# Nanobody mutations against a stress responsive alpha-beta barrel domain protein

The target was a stress responsive alpha-beta barrel domain protein from Bacillota.

Target sequence: MIQHIVMFKFKESANGKTKAENLREAKEKMMALKDQIPEIQEMEVHFAAEGAAPTNYDYILVSKFNNMEELAIYQKHPAHVAFGKFVTELREPDGRACMDYVL

Starting nanobody, numbered sequentially along the chain: QGQLVESGGGLVQPGGSLRLSCADAGDDISLYSMAWYRQAPGKERELVARIGRDGKIYYADFVKGRFTISRDNAKSTLYLQMNSLKPEDTAMYYCARIDIIGSGTRFRRYWGQGTRVTVSA

Modelled complex:
Amino acid sequence: MIQHIVMFKFKESANGKTKAENLREAKEKMMALKDQIPEIQEMEVHFAAEGAAPTNYDYILVSKFNNMEELAIYQKHPAHVAFGKFVTELREPDGRACMDYVL
Amino acid sequence: QGQLVESGGGLVQPGGSLRLSCADAGDDISLYSMAWYRQAPGKERELVARIGRDGKIYYADFVKGRFTISRDNAKSTLYLQMNSLKPEDTAMYYCARIDIIGSGTRFRRYWGQGTRVTVSA
Repeated sequence: MIQHIVMFKFKESANGKTKAENLREAKEKMMALKDQIPEIQEMEVHFAAEGAAPTNYDYILVSKFNNMEELAIYQKHPAHVAFGKFVTELREPDGRACMDYVL
Repeated sequence: QGQLVESGGGLVQPGGSLRLSCADAGDDISLYSMAWYRQAPGKERELVARIGRDGKIYYADFVKGRFTISRDNAKSTLYLQMNSLKPEDTAMYYCARIDIIGSGTRFRRYWGQGTRVTVSA
């Protein structure tokens, strides 16, 4: 199993919406991928805790895939690519960190 | 190796029909989102149909009214009625159960072993 972790740092506002509004929309769109992308075996999305350091990331995705091949299928999937373009408008330009590890 | 067991696959001629079943013995499938997926040789697994906990149904565009998803909560069984079958419907068909947890912040997917459908003359 492969654990795929992604964190985003969001802009204070984007697309005429606040950070809080954009976080909720990003979570909704990410969770909706489950129907189109069967390679996602598990997924959870969380926001930064109240009182967390303001320089910390705002958004964390924790997801699970059977192997690196299925992770690659997910990453290249048109629905994921569309989500990636959407979230790029909301996050800071260097506001993405990612780690993949073996479970 | 989930708790899900598919059946009803087989060999059928073009234009024929099959009814797939997916049993989840000892569990109440009304509590979950349930779906059928398929995987043709050399292709990626794709959604065929989904029925949500609220009973809302979605069909993939290629279904075009030929397939019907349903469930019998008393028997804990999900069904896929497949009519007007075409050679391109040849695939392994998988049942999936989707547990939505933490007020929608998390999901976990469980798979059956699959049942083979072959549509050929």

Every structure and outcome here was computed, and none was measured.

## CDR3 and the target's K34 to E44 segment

The first variant changed the binder's F to W at position 107 and R to I at position 109. Predicted affinity fell sharply, leaving the starting design as the incumbent. F107 had nestled against target M31, K34, I40 and M43, while R109 had hydrogen-bonded to the backbone of target K34, P38 and I40. The variant could not be placed reliably. Tryptophan may have been too bulky, and isoleucine's side chain cannot donate hydrogen bonds, so either could have been responsible.

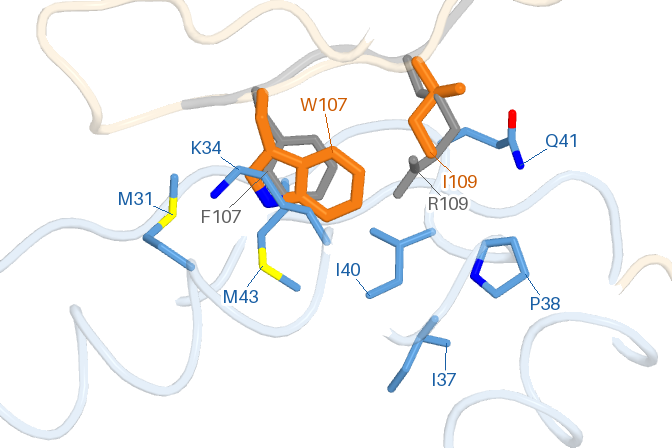
F to W at position 107 and R to I at position 109 near target M31, K34 and I40, with old side chains gray, new ones orange and target residues blue. Dashes in these pictures mark polar contacts in a single prediction; some don't hold up in repeat predictions, and the text doesn't count them.

G to S at position 104 came with R to I at position 108. Predicted affinity held about level, and neither was kept. Serine, like glycine, only grazed target K27 and M31. I108 still touched target E42 without arginine's salt bridge, and binder Y37 lost its hydrogen bond to the target D35 backbone. Neither interaction appeared essential.

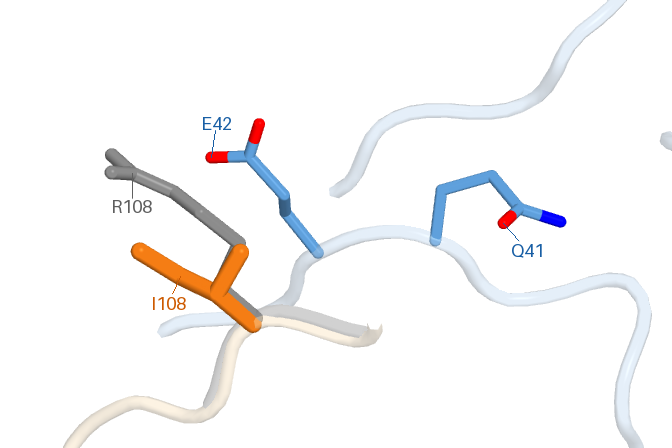
R to I at position 108, beside target Q41 and E42.

Pairing G to S at position 104 with R to D at position 109 put the next variant far behind in the prediction. No dependable binding geometry emerged. Since S104 had just been tolerated, aspartate was the likelier cause: it would offer negative charge to backbone carbonyl oxygens that had accepted hydrogen bonds from arginine.

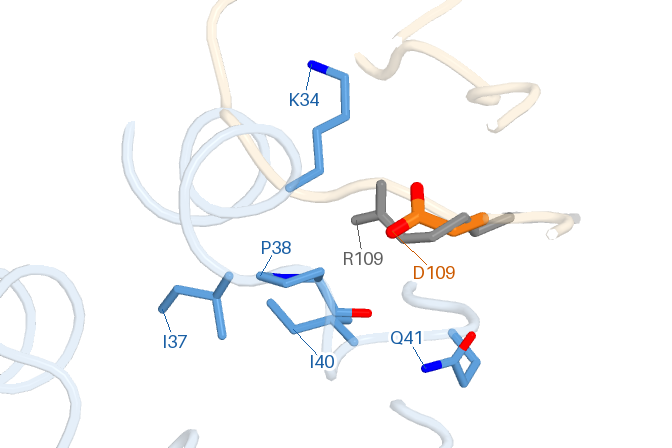
R to D at position 109, laid onto the incumbent's pose near target K34, P38 and I40.

With Y to D at position 58 and R to K at position 106, predicted affinity rose, and this variant became the incumbent. Position 58, in CDR2, had no lasting target contact before or after. R106 had formed salt bridges with target E42 and E44, whereas K106 kept only the E44 interaction. The contacts did not explain the gain, and neither mutation could be credited alone.

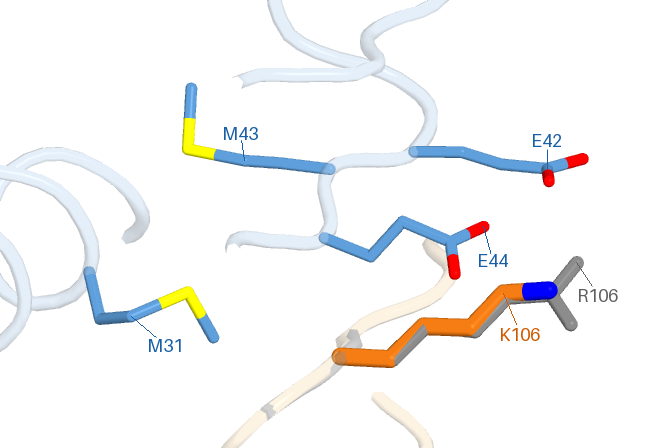
R to K at position 106, beside target E42 and E44.

The next variant combined T to Q at position 105, K to R at position 106, F to I at position 107 and R to L at position 109. It came out far behind in the prediction. In the incumbent, binder T105, F107 and R109 made backbone-to-backbone hydrogen bonds with target V45, M43 and Q41, like neighboring strands in a sheet. The variant had no trustworthy placement, perhaps because that pairing needed support from the replaced side chains.

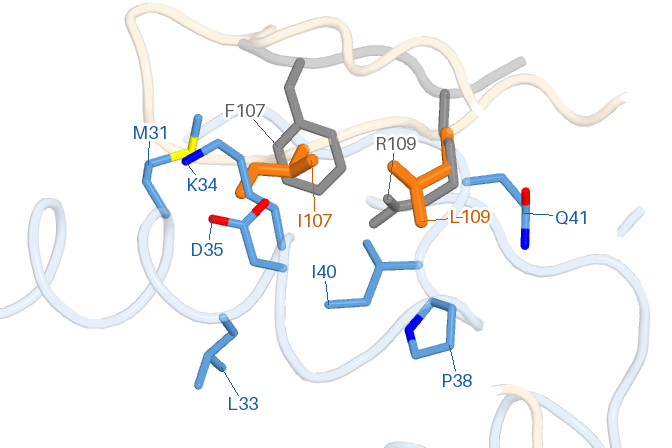
F to I at position 107 and R to L at position 109, laid onto the incumbent's pose near target M31, K34 and I40.

After I to D at position 98 and R to G at position 109, predicted affinity fell steeply. The complex could not be modelled with confidence. I98 had leaned on target K34, and aspartate might in principle have paired with that lysine. Any such benefit apparently failed to offset glycine, which removed arginine's side-chain hydrogen bonds and probably loosened the loop.

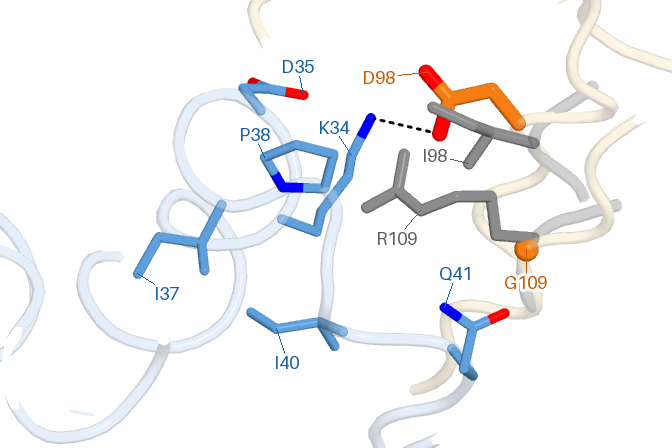
I to D at position 98 and R to G at position 109, near target K34, D35 and P38.

A variant with T to Y at position 105 and F to M at position 107 came out behind in the prediction. Y105 kept the backbone bond to target V45, but lay against target K27 without threonine's hydrogen bond and lost contact with H46. M107 still reached target M31, K34 and M43, suggesting that a flexible hydrophobic chain could partly replace the ring. Binder Y37 also lost its bond to target D35.

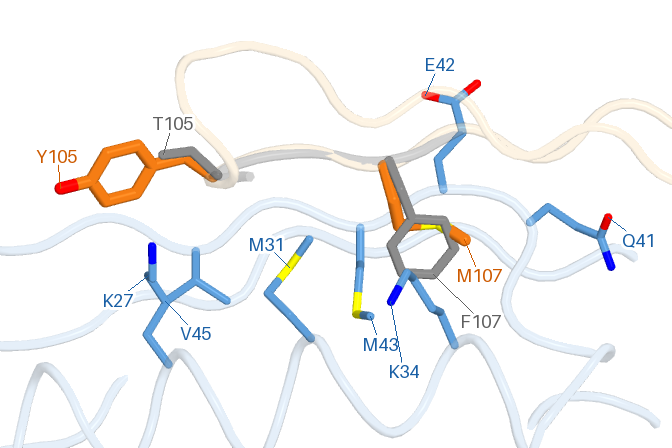
T to Y at position 105 and F to M at position 107, near target K27, M31 and M43.

S to D at position 33 and K to Y at position 106 left predicted affinity about unchanged, so the incumbent stayed. D33, in CDR1, gained a salt bridge with target K34 but approached the like-charged target D35, while binder R50 came near K34. Y106 traded the salt bridge with target E44 for a hydrogen bond to E42. Gains and costs may have cancelled.

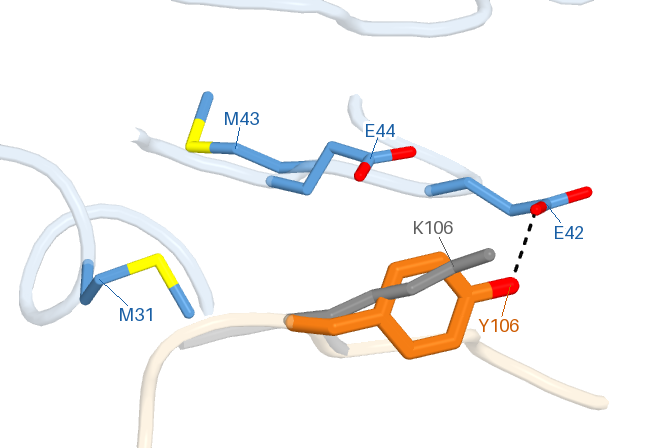
K to Y at position 106, beside target E42 and E44.

K to N at position 106 together with F to K at position 107 brought a large fall in predicted affinity. The binder's position became uncertain. Asparagine could not preserve the salt bridge with target E44, but Y106 had also lacked it without an overall loss. A charge introduced among target M31, I40 and M43 was the more plausible problem.

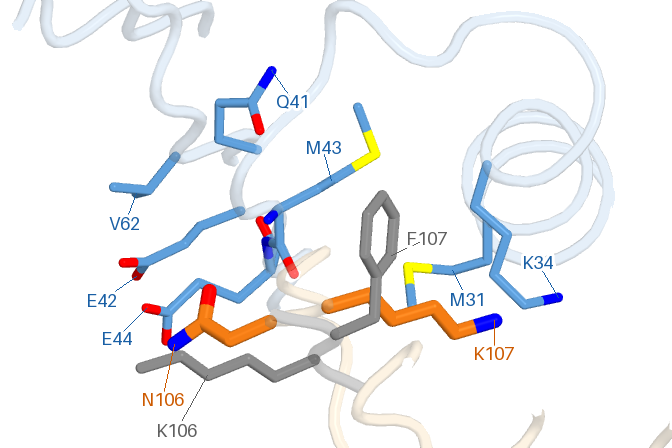
K to N at position 106 and F to K at position 107, laid onto the incumbent's pose near target M31, M43 and E44.

With R to L at position 108 and R to K at position 109, the variant roughly tied in the prediction and was not adopted. L108 touched target E42 without a salt bridge. K109 hydrogen-bonded to the backbone of target K34, I37 and I40, much as arginine had engaged that stretch. Carbonyls left exposed where a helix ends suit a long, positive donor, which probably explained the tolerance for lysine.

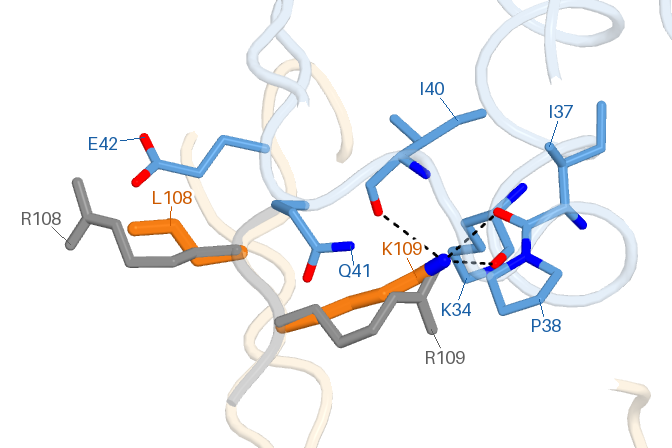
R to L at position 108 and R to K at position 109, near target K34, I37, I40 and E42.

I to F at position 98 was then combined with R to Y at position 109. Predicted affinity fell a long way, and no reliable arrangement was found. Tyrosine's uncharged ring and lone hydroxyl seemed a poor substitute for arginine among the target carbonyls, although phenylalanine might also have crowded target K34.

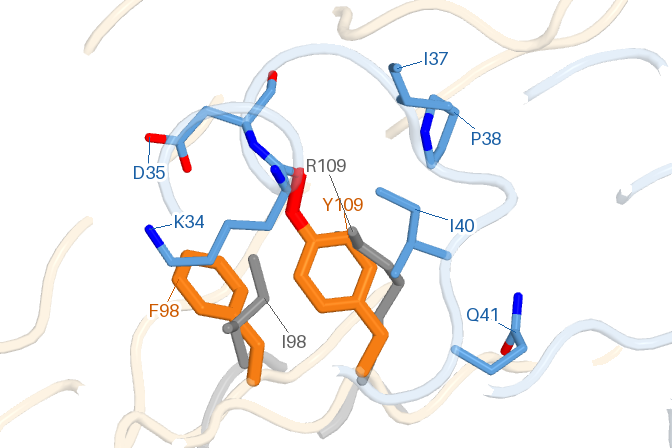
I to F at position 98 and R to Y at position 109, near target K34, D35 and I40.

The variant carrying I to L at position 98 and F to V at position 107 landed far behind in the prediction. Its docking was too uncertain to show new contacts. Leucine was a conservative change, so suspicion fell on valine, probably too short to span the surface that phenylalanine had covered between target M31 and I40.

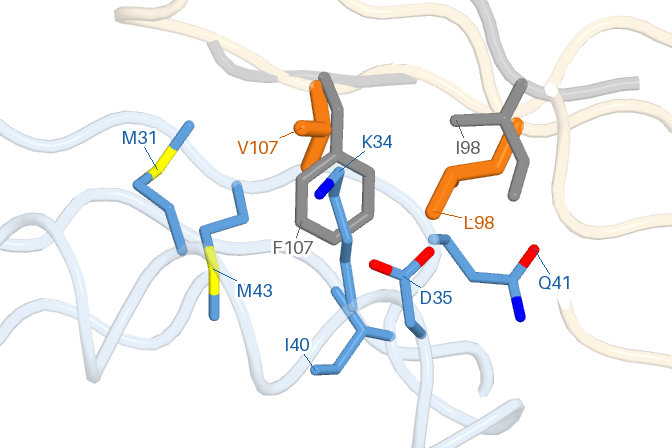
I to L at position 98 and F to V at position 107, near target M31, K34 and I40.

## The flanks at target K27 and D35

R to K at position 50 and T to S at position 105 came out ahead in the prediction, and both entered the incumbent. K50 preserved the salt bridge with target D35. S105 kept the hydrogen bonds to target K27 and V45 while giving up contact with H46. These similar contacts offered no clear reason for the gain.

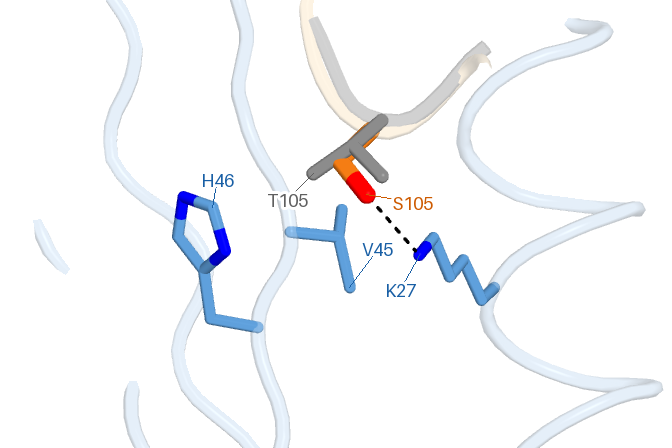
T to S at position 105, beside target K27, V45 and H46.

When S to N at position 105 accompanied R to V at position 109, predicted affinity fell. N105 retained serine's hydrogen bonds, which pointed toward valine. V109 kept the backbone pairing with target Q41 but lost the bonds to K34 and I40. Elsewhere, binder K106 gained a salt bridge with target E42, and binder Y37 lost its bond to target D35. A complex could thus still be modelled without a positive residue at 109.

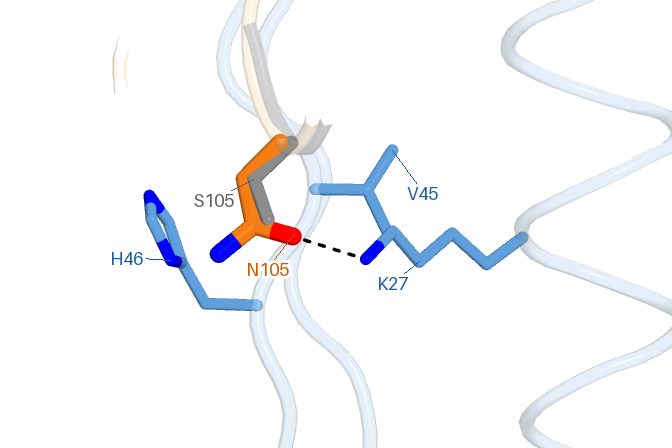
S to N at position 105, beside target K27, V45 and H46.

## The CDR loops around target K34

Another variant carried S to D at position 33, K to S at position 56, I to L at position 98 and I to S at position 101. Predicted affinity rose, making it the incumbent. D33 only brushed target K34, L98 left K34 and skimmed target D35, and positions 56 and 101 still made no persistent contact. Binder R109 gained a hydrogen bond to the target I37 backbone. However, binder K106 lost its salt bridge with target E44, F107 lost contact with target M31, and K50 neared the like-charged K34. This mixed picture did not reveal which mutation helped.

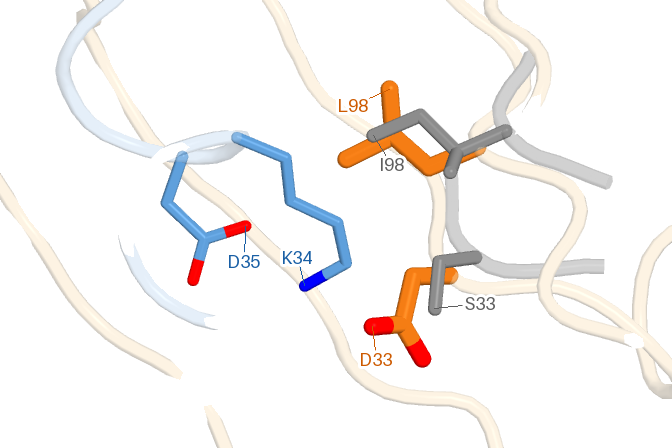
I to L at position 98 and S to D at position 33, near target K34 and D35.

L to R at position 31, K to R at position 50, D to E at position 58 and K to Y at position 106 together came out far behind in the prediction. R31 made no lasting contact, R50 kept the salt bridge with target D35, and Y106 added a hydrogen bond to target E42. The longer E58 brought negative charge near D35, and binder R109 lost its bond to target I37. Either could have hurt, even though binder F107 regained target M31.

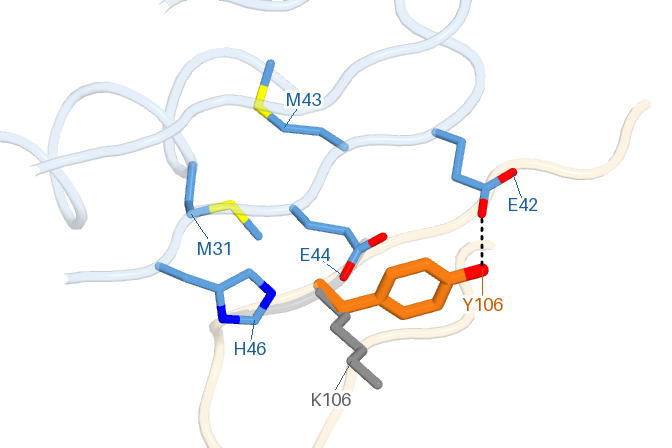
K to Y at position 106, near target E42, E44 and H46.

With G to R at position 104 and F to Y at position 107, predicted affinity fell heavily. R104 scarcely met target K27 and M31, much like glycine. Y107 lay against target M31, K34, I40 and M43, binder L98 gained contact with K34, and binder R109 lost its bond to target I37. A hydroxyl on this largely nonpolar patch may have been costly, but the contacts did not account for so large a fall, and R104 could not be excluded.

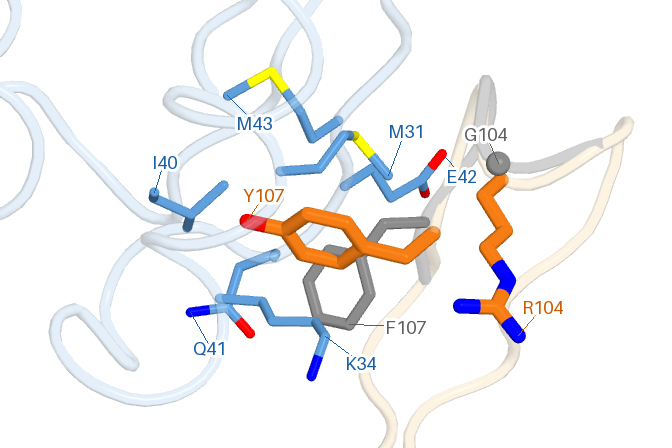
G to R at position 104 and F to Y at position 107, near target M31, I40 and M43.

## The whole interface

The best design came out far ahead of the start in the prediction. It carried the new residues D33, K50, S56, D58, L98, S101, S105 and K106.

Final nanobody: QGQLVESGGGLVQPGGSLRLSCADAGDDISLYDMAWYRQAPGKERELVAKIGRDGSIDYADFVKGRFTISRDNAKSTLYLQMNSLKPEDTAMYYCARLDISGSGSKFRRYWGQGTRVTVSA

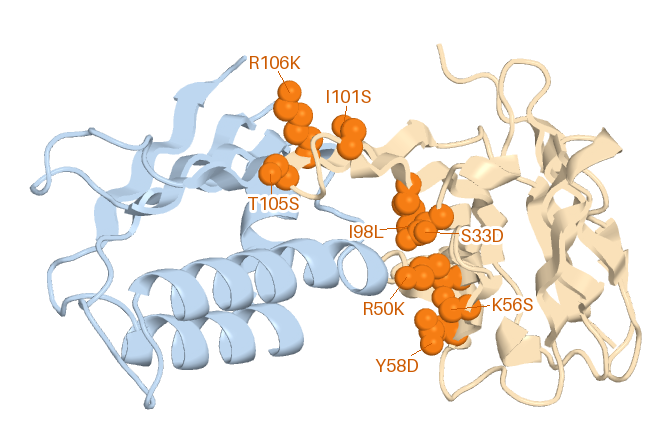
The final complex, with the target pale blue, the binder pale orange and side chains that differ from the start as orange spheres.

The predictions favored a CDR3 whose backbone paired with target V45, M43 and Q41 through binder positions 105, 107 and 109. They preferred phenylalanine at 107, against target K34, I40 and M43, and a long, positive donor at 109, arginine or possibly lysine, for the target backbone from K34 to I40. The best design also had a small polar residue at 105 for target K27 and a positive one at 50 for target D35. Binder framework residues Y37, R45 and W111 surrounded target P38 but were never varied.

Salt bridges from binder positions 106 and 108 appeared dispensable. The predictions argued against replacing F107, against neutral or acidic residues at 109 and, more tentatively, against extending an acidic side chain from position 58 toward target D35. Because every variant combined mutations, each of these preferences remained an inference.